# Nanobody design against a LysR family transcriptional regulator

The target was a LysR family transcriptional regulator from Actinomycetes.

Target sequence, possibly a single domain: MPHSEPDASTAPLDISLLRTFLAVHRAGSFTAAARLLGLSQPTVTTQMRSLEEQLGRELFERQPRGVVPTSVADELAAEVAAPLDALAAVADRRGAGADQPPDRSE

Starting nanobody, numbered sequentially along the chain: DVQLQESGGGLVQAGGSLRLSCAASGSISSFFNMGWWRQAPGKEREFVARISSGGSTYLADSVKGRFTISIDSAENTLALQMNRLKPEDTAVYYCFALDNSDYWGQGTQVTVSS

In silico complex, binder last:
Amino acid sequence: MPHSEPDASTAPLDISLLRTFLAVHRAGSFTAAARLLGLSQPTVTTQMRSLEEQLGRELFERQPRGVVPTSVADELAAEVAAPLDALAAVADRRGAGADQPPDRSE
Amino acid sequence: DVQLQESGGGLVQAGGSLRLSCAASGSISSFFNMGWWRQAPGKEREFVARISSGGSTYLADSVKGRFTISIDSAENTLALQMNRLKPEDTAVYYCFALDNSDYWGQGTQVTVSS
Repeated sequence: MPHSEPDASTAPLDISLLRTFLAVHRAGSFTAAARLLGLSQPTVTTQMRSLEEQLGRELFERQPRGVVPTSVADELAAEVAAPLDALAAVADRRGAGADQPPDRSE
Repeated sequence: DVQLQESGGGLVQAGGSLRLSCAASGSISSFFNMGWWRQAPGKEREFVARISSGGSTYLADSVKGRFTISIDSAENTLALQMNRLKPEDTAVYYCFALDNSDYWGQGTQVTVSS
């Protein structure tokens, strides 16, 4: 039985961390990204630190009102946006058929 | 306390253009970021475009070359110029602004008929 894997191994494409990263890049703050994803802000912060450790590069500079992406972050976003959006579309199809609560306001 | 109000939505034929505007109750040039997101029926809200206070822009690949985001400081509005509209652009479009908190408008419907 494989357990949930660690993490800081060699692959820079941890999908859940990349999904959070893209939301932060698009929304411009950890707090706004957390709301969009249904996560707590501390979870987003922890996930971004983990991703930065995996890549060995800083992705965001914190400022009082939000974050400024580094050039590495801009390059990463350009590379992962299309694949992650495609995966989100798969989740939408499954949610529409399986996870959606009964439609009471149709 | 920031309020955002979108306008400019409506019904348009494929290939047509619309210009969305977002008015803010505070000075629009004071926001850290502003942008547009959209939500089609049965889908999650998706990113369209953002602009920073320094003027840097970022657009989703699906709209690059067709949409332009801009701030008019004199009119105190955020705009989204949408050209060459496709049926897949049909959605509710939400204005987004970031300062110390994130703020969202109520949305404006854009419907693109073939």

All structures and binding outcomes described here were computed, and none was measured.

## CDR3 and the target's helices

The first design, Asn33Ser/Phe96Trp/Asp102Ala, ranked far lower than the starting nanobody, which remained the parent sequence. In the parent's CDR3, Phe96 lay against target Ala27 and Ala32, and Asp102 formed a salt bridge with target Arg35. Asn33, in CDR1, only grazed target Ala27 and Gly28. Tryptophan may have crowded the helices, and alanine cannot pair with arginine, but the variant could not be docked reliably.

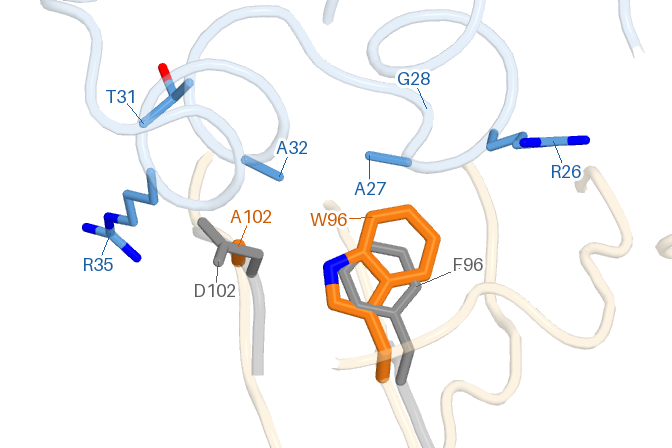
Phe96Trp and Asp102Ala near target Ala27, Ala32 and Arg35, with old side chains gray, new ones orange and target residues blue. Only one of the repeated predictions is pictured each time, with dashes for its possible hydrogen bonds; a bond that most other predictions lack is treated as absent in the text.

With Phe31Asp/Tyr58Val/Asp99Glu, predicted binding was much weaker. Tyr58 in CDR2 had rested on target His25, which a short valine might not reach. Asp99 in CDR3 had formed a salt bridge with target Arg65, a residue that Phe31 in CDR1 just brushed. Glutamate kept the charge at greater length, yet no dependable complex emerged.

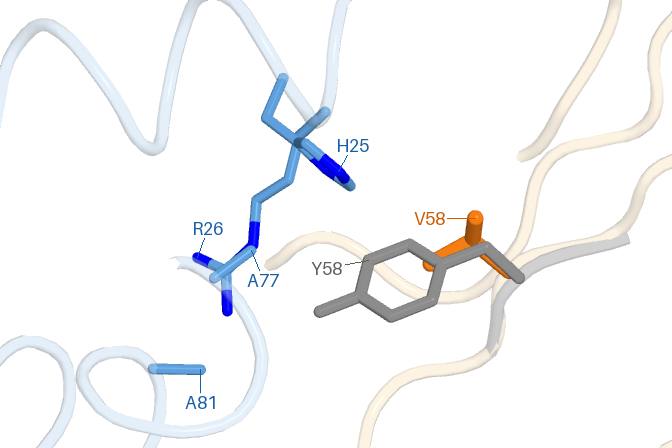
Tyr58Val beside target His25, Arg26 and Ala77, with the variant laid onto the parent's pose.

Asn33Tyr/Leu98Tyr/Asp102Ala also ranked far lower. Leu98 in CDR3 had covered the target's Gly28–Ser29 loop, and Asn33 sat at the edge of that same loop. Tyrosines at both positions could have overfilled the space, while Ala102 again gave up the charge pair. The model settled on no clear placement.

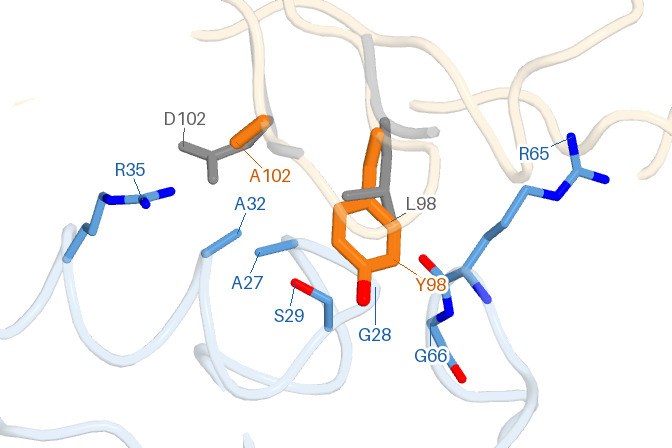
Leu98Tyr and Asp102Ala on the parent's pose, near target Gly28, Ser29 and Arg35.

Computed binding dropped steeply for Phe96Ile/Asp102Arg. Isoleucine replaced the flat ring over target Ala27 and Ala32 with a branched group, and arginine put a positive charge where the parent faced target Arg35. Repulsion was plausible, although there was no trustworthy structure in which to check it.

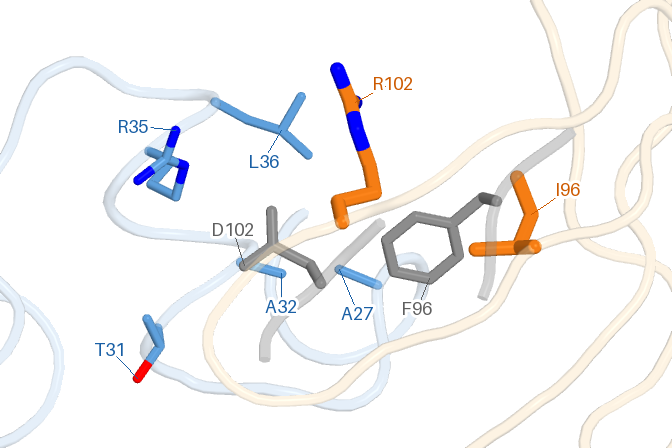
Phe96Ile and Asp102Arg with target Ala27, Ala32, Arg35 and Leu36.

## The hairpin around target Arg65

Phe32Ile/Asp99Tyr gave much weaker predicted binding. Phe32 in CDR1 had lain along the target's hairpin from Arg65 to Val68. Isoleucine branches close to the backbone and may fit that stretch poorly, and tyrosine could not keep the salt bridge to target Arg65. The binding mode became uncertain.

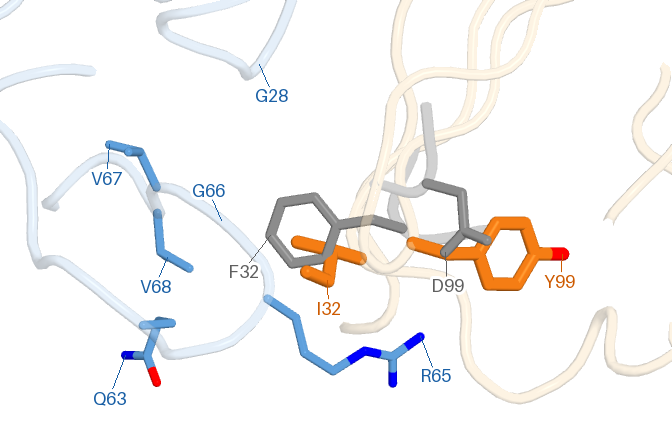
Phe32Ile and Asp99Tyr beside target Arg65, Gly66, Val67 and Val68.

The Ser30Asp/Phe32Tyr/Asp102Gly design ranked far below the parent. The backbone of Ser30 in CDR1 had hydrogen-bonded to target Arg65, something aspartate could in principle also do. Tyr32 added a hydroxyl to the ring on the hairpin, and Gly102 removed the partner of target Arg35. With no credible pose, these effects could not be separated.

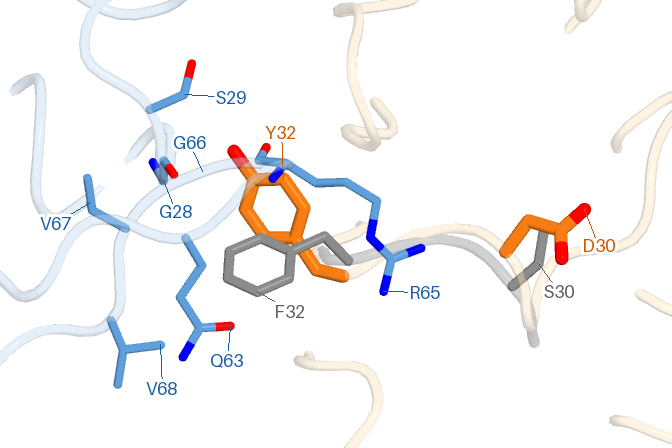
Ser30Asp and Phe32Tyr near target Arg65 through Val68, superimposed on the parent's pose.

For Arg50Thr/Asn100Trp, computed binding went down sharply, and the nanobody found no well-defined position. Both original residues had been marginal: Arg50 in CDR2 skimmed target His25, Arg26 and Pro69, and Asn100 in CDR3 skimmed target Pro64 and Arg65. Such light contacts did not explain the loss, though tryptophan may have been too large for the hairpin's tip.

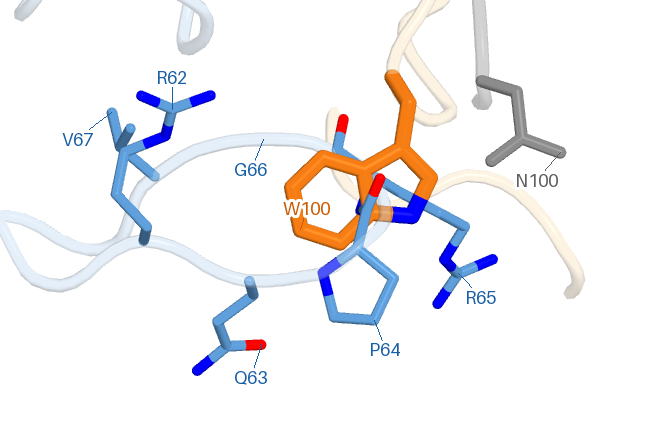
Asn100Trp next to target Pro64, Arg65 and Gly66, placed on the parent's pose.

## The target's Gly28–Ser29 loop

Phe31Tyr/Leu98Glu/Asp102Ser ranked much lower and yielded no reliable complex. The hydroxyl at position 31 was a modest change on the fringe of the interface. Glutamate, however, brought a charge to where Leu98 had covered target Gly28 and Ser29, which could be costly to bury. Serine left target Arg35 without its counter-charge.

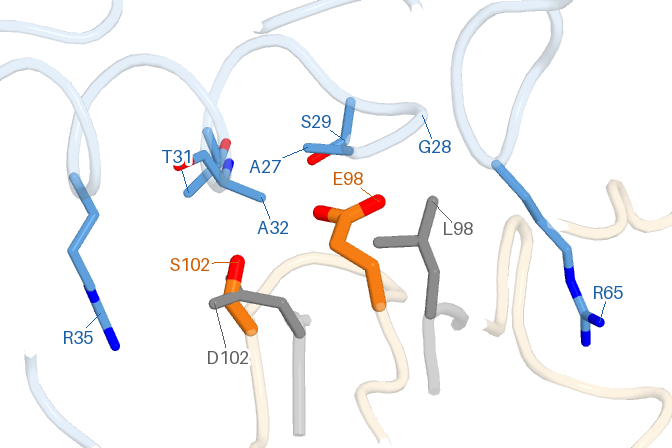
Leu98Glu and Asp102Ser with target Gly28, Ser29, Ala32 and Arg35.

Predicted binding was far weaker with Tyr58Arg/Leu98Val/Asn100Thr. Arginine took away the ring against target His25, while valine and threonine put β-branched residues into CDR3, facing the target's loop and hairpin respectively. That might have altered the shape of CDR3, but the predicted complex was too uncertain to tell.

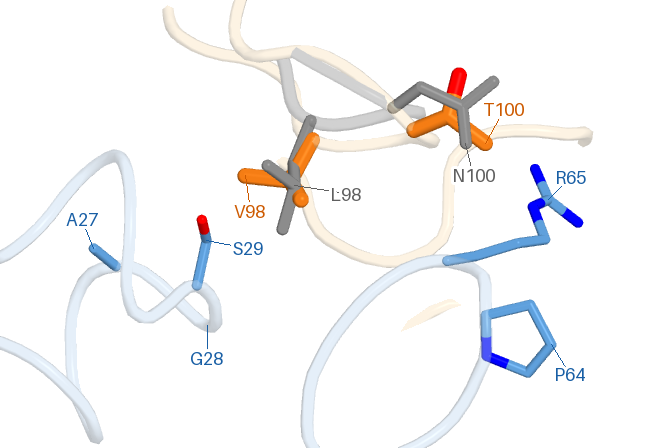
Leu98Val and Asn100Thr near target Gly28, Ser29, Pro64 and Arg65.

Tyr58Phe/Leu98Arg/Asp102Tyr sent computed binding far down, again without a convincing pose. Phenylalanine kept the ring that met target His25 and lost only the hydroxyl. The CDR3 mutations were more drastic, placing a long cation between target Arg35 and Arg65 and exchanging the acid at position 102 for a bulky neutral ring.

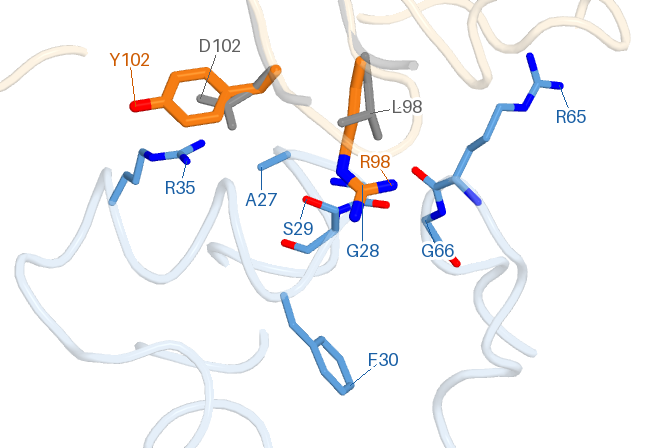
Leu98Arg and Asp102Tyr overlaid on the parent's pose, near target Gly28, Ser29, Arg35 and Arg65.

## CDR1, CDR2 and the flanking contacts

Ser30Ile/Asp102Asn ranked far lower too. Asparagine preserved the shape of Asp102 but lacked its charge opposite target Arg35. Isoleucine added hydrophobic bulk at a residue whose backbone bonded to target Arg65. Either could have mattered, and no firm arrangement was predicted.

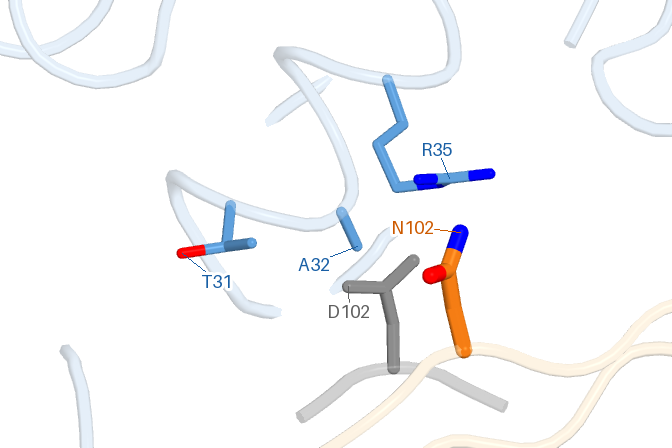
Asp102Asn beside target Thr31, Ala32 and Arg35.

Much weaker binding was predicted for Phe32Ile/Arg50Gly/Tyr58Asn. All three side chains shrank, one along the target's hairpin and two near target His25. Losing surface on both fronts probably contributed to the absence of a well-supported complex.

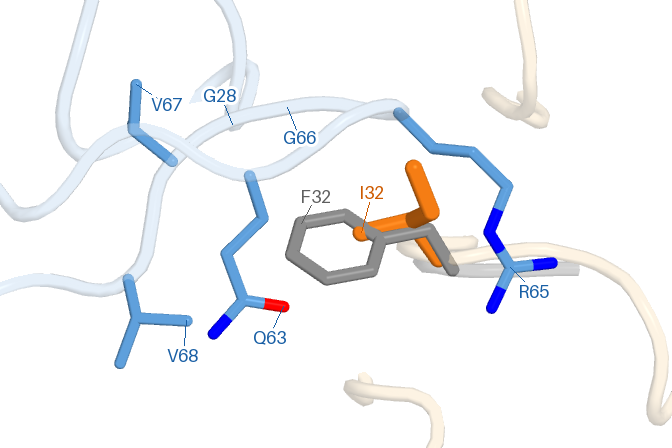
Phe32Ile against target Arg65 through Val68, shown on the parent's pose.

With Ser30Gly/Tyr58Val, computed binding fell a long way, and the starting nanobody was still the parent sequence. Glycine could retain the backbone bond to target Arg65 but might loosen CDR1, and valine again removed the ring from target His25. The nanobody's placement was left unresolved.

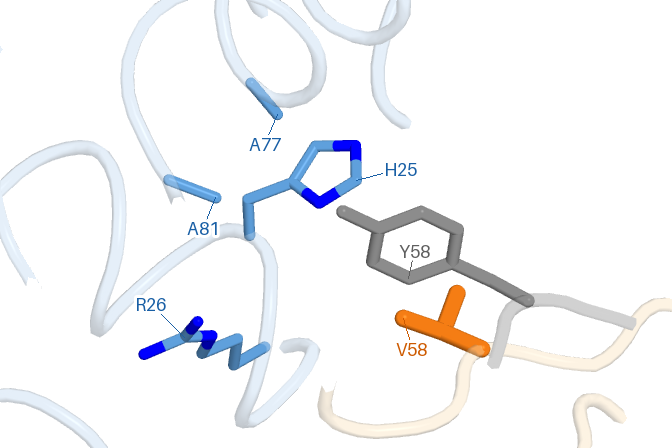
Tyr58Val with target His25, Arg26, Ala77 and Ala81.

## The target's backbone from Ala27 to the hairpin

Phe32Leu/Leu98Ser ranked higher and became the parent sequence. Where Leu98 had simply covered the target's loop, Ser98 hydrogen-bonded to the backbone of target Ala27. Leu32 touched only target Gly66, less of the hairpin than phenylalanine had. Nearby, nanobody Asn33 settled against target Gly28 and bonded to its backbone, and Asn100 bonded to the backbone of target Pro64, while the Asp99 salt bridge to target Arg65 disappeared. The smaller side chains seem to have let polar groups reach the target's main chain, though neither mutation was tested alone.

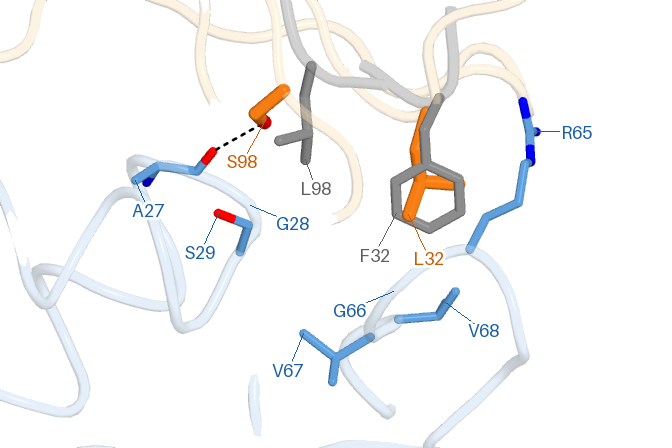
Phe32Leu and Leu98Ser with target Ala27, Gly28, Ser29 and Arg65 through Val68.

On that parent, Ser29Val/Phe96His/Asp102Gly made predicted binding stronger, and all three mutations were carried forward. Position 29 in CDR1 had no lasting target contact before or after. His96 lay against target Ala27, as Phe96 had. Gly102 gave up the salt bridge and only grazed target Ala32 and Arg35. Elsewhere, nanobody Asn33 gained a hydrogen bond to the backbone of target Val67, and Arg50 gained a hydrogen bond to target His25 and a salt bridge with target Asp74.

The gain may therefore have come from a small reseating of the nanobody. Asp102Gly had earlier been part of a design that ranked far lower, so its effect evidently depended on, or was outweighed by, the other mutations.

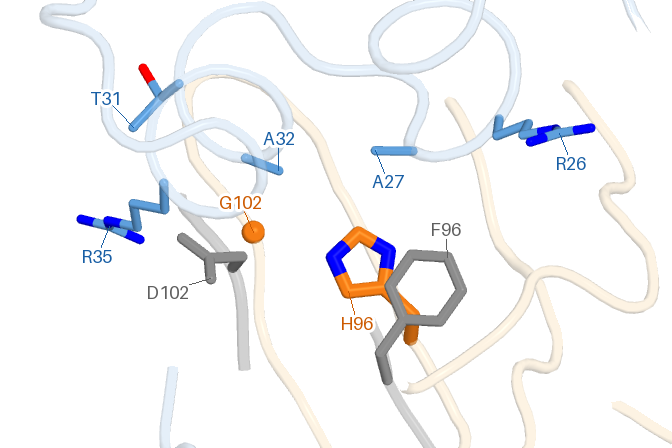
Phe96His and Asp102Gly near target Ala27, Thr31, Ala32 and Arg35.

His96Phe/Ser98Tyr ranked far lower than this new parent and could not be placed reliably. Ser98 had by then been bonding to the backbone of both target Ala27 and Gly28, and a tyrosine hydroxyl would lie too far out to take its place. Since Phe96 had worked alongside Ser98 before, the tyrosine was the likelier cause.

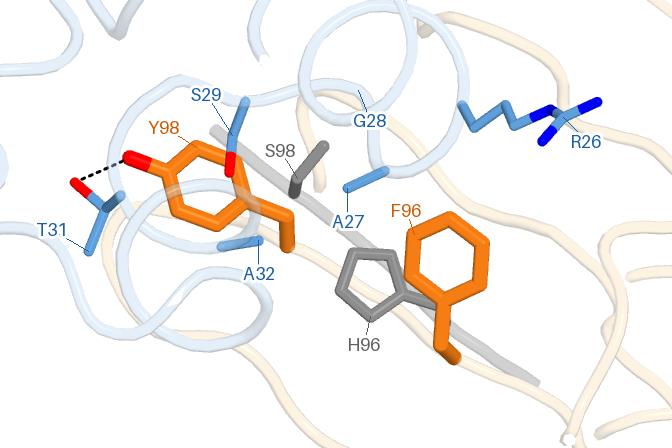
His96Phe and Ser98Tyr beside target Ala27, Gly28 and Ser29.

Computed binding went down heavily with Leu32Pro/Tyr58Leu. In the parent, Leu32 spanned target Arg65 to Val68, whereas proline reached only Arg65. Tyr58 had lain against target His25 and Ala77 and hydrogen-bonded to the backbone of target Ala77 and Ala78, and leucine kept only the His25 contact. Nanobody Asn100 also lost its bond to the backbone of target Arg65. The Asp99 salt bridge to that arginine returned, but apparently could not compensate.

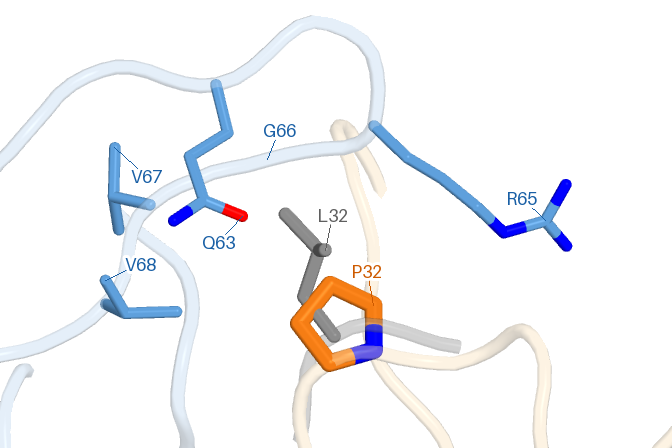
Leu32Pro with target Arg65, Gly66, Val67 and Val68.

For Leu32Tyr/Ser98Tyr/Asn100Ser, predicted binding was much weaker, with no dependable pose, and the parent was kept. Asn100 had been hydrogen-bonding to the backbone of target Pro64, Arg65 and Gly66, and through its own backbone to target Thr31. Serine was probably too short to hold the hairpin that way, and the tyrosines put bulk back where leucine and serine had fitted.

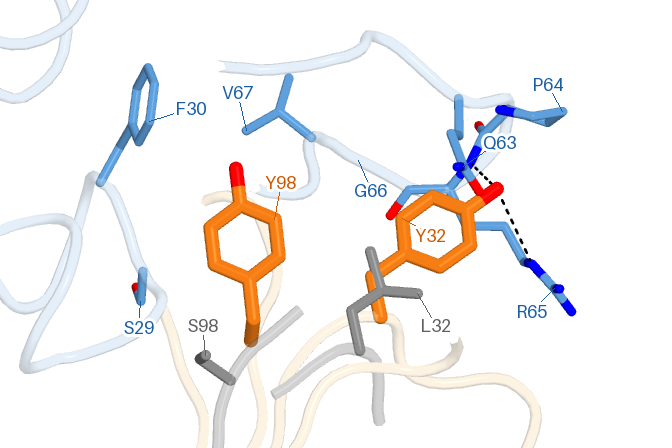
Leu32Tyr and Ser98Tyr near target Ser29, Arg65, Gly66 and Val67, laid onto the parent's pose.

## The complex as a whole

The best design carried Ser29Val/Phe32Leu/Phe96His/Leu98Ser/Asp102Gly. It ranked far higher than the starting nanobody, and its interface was predicted with confidence.

Its sequence was: DVQLQESGGGLVQAGGSLRLSCAASGSIVSFLNMGWWRQAPGKEREFVARISSGGSTYLADSVKGRFTISIDSAENTLALQMNRLKPEDTAVYYCHASDNSGYWGQGTQVTVSS

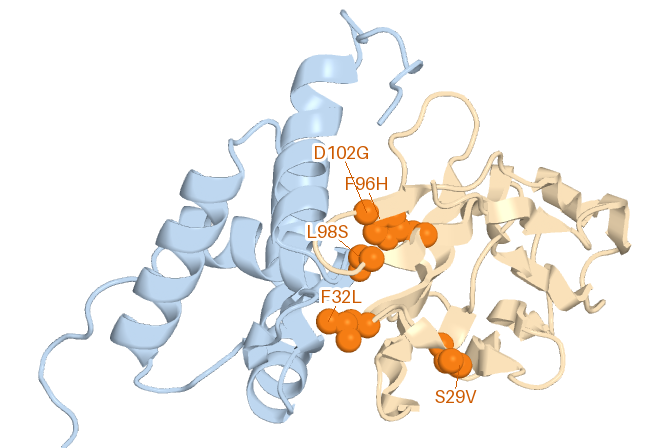
The whole final complex, with the target pale blue, the nanobody pale orange and the side chains that differ from the start as orange spheres.

## What this target wants from a binder

The predictions favored compact polar residues that could reach the target's exposed backbone: Ser98 for target Ala27 and Gly28, Asn33 for target Gly28 and Val67, and Asn100 for the hairpin's tip. They favored leucine at nanobody position 32 along the hairpin, and a modest ring, histidine or phenylalanine, at position 96 over target Ala27. The backbone of nanobody Ser30 kept its bond to target Arg65.

In CDR2, the preferred model used the long, positive Arg50 to reach target His25 and Asp74, and both the ring and hydroxyl of Tyr58 against target His25, Ala77 and Ala78. Framework Trp37 and Phe47 supplied hydrophobic surface around target Arg26, with Trp37 also meeting target Ala27 and Leu36. Salt bridges to target Arg35 and Arg65 appeared dispensable, since the best design instead met them with a hydrogen bond from Ser101 and with Asp99 and Asn100 lying alongside, respectively.

The predictions disfavored designs with bulky, charged or β-branched residues at position 98, with isoleucine, tyrosine or proline at position 32, or with replacements of Ser30, Asn33, Arg50, Tyr58 or Asn100. Because every design changed several residues at once, these preferences are inferences from combinations.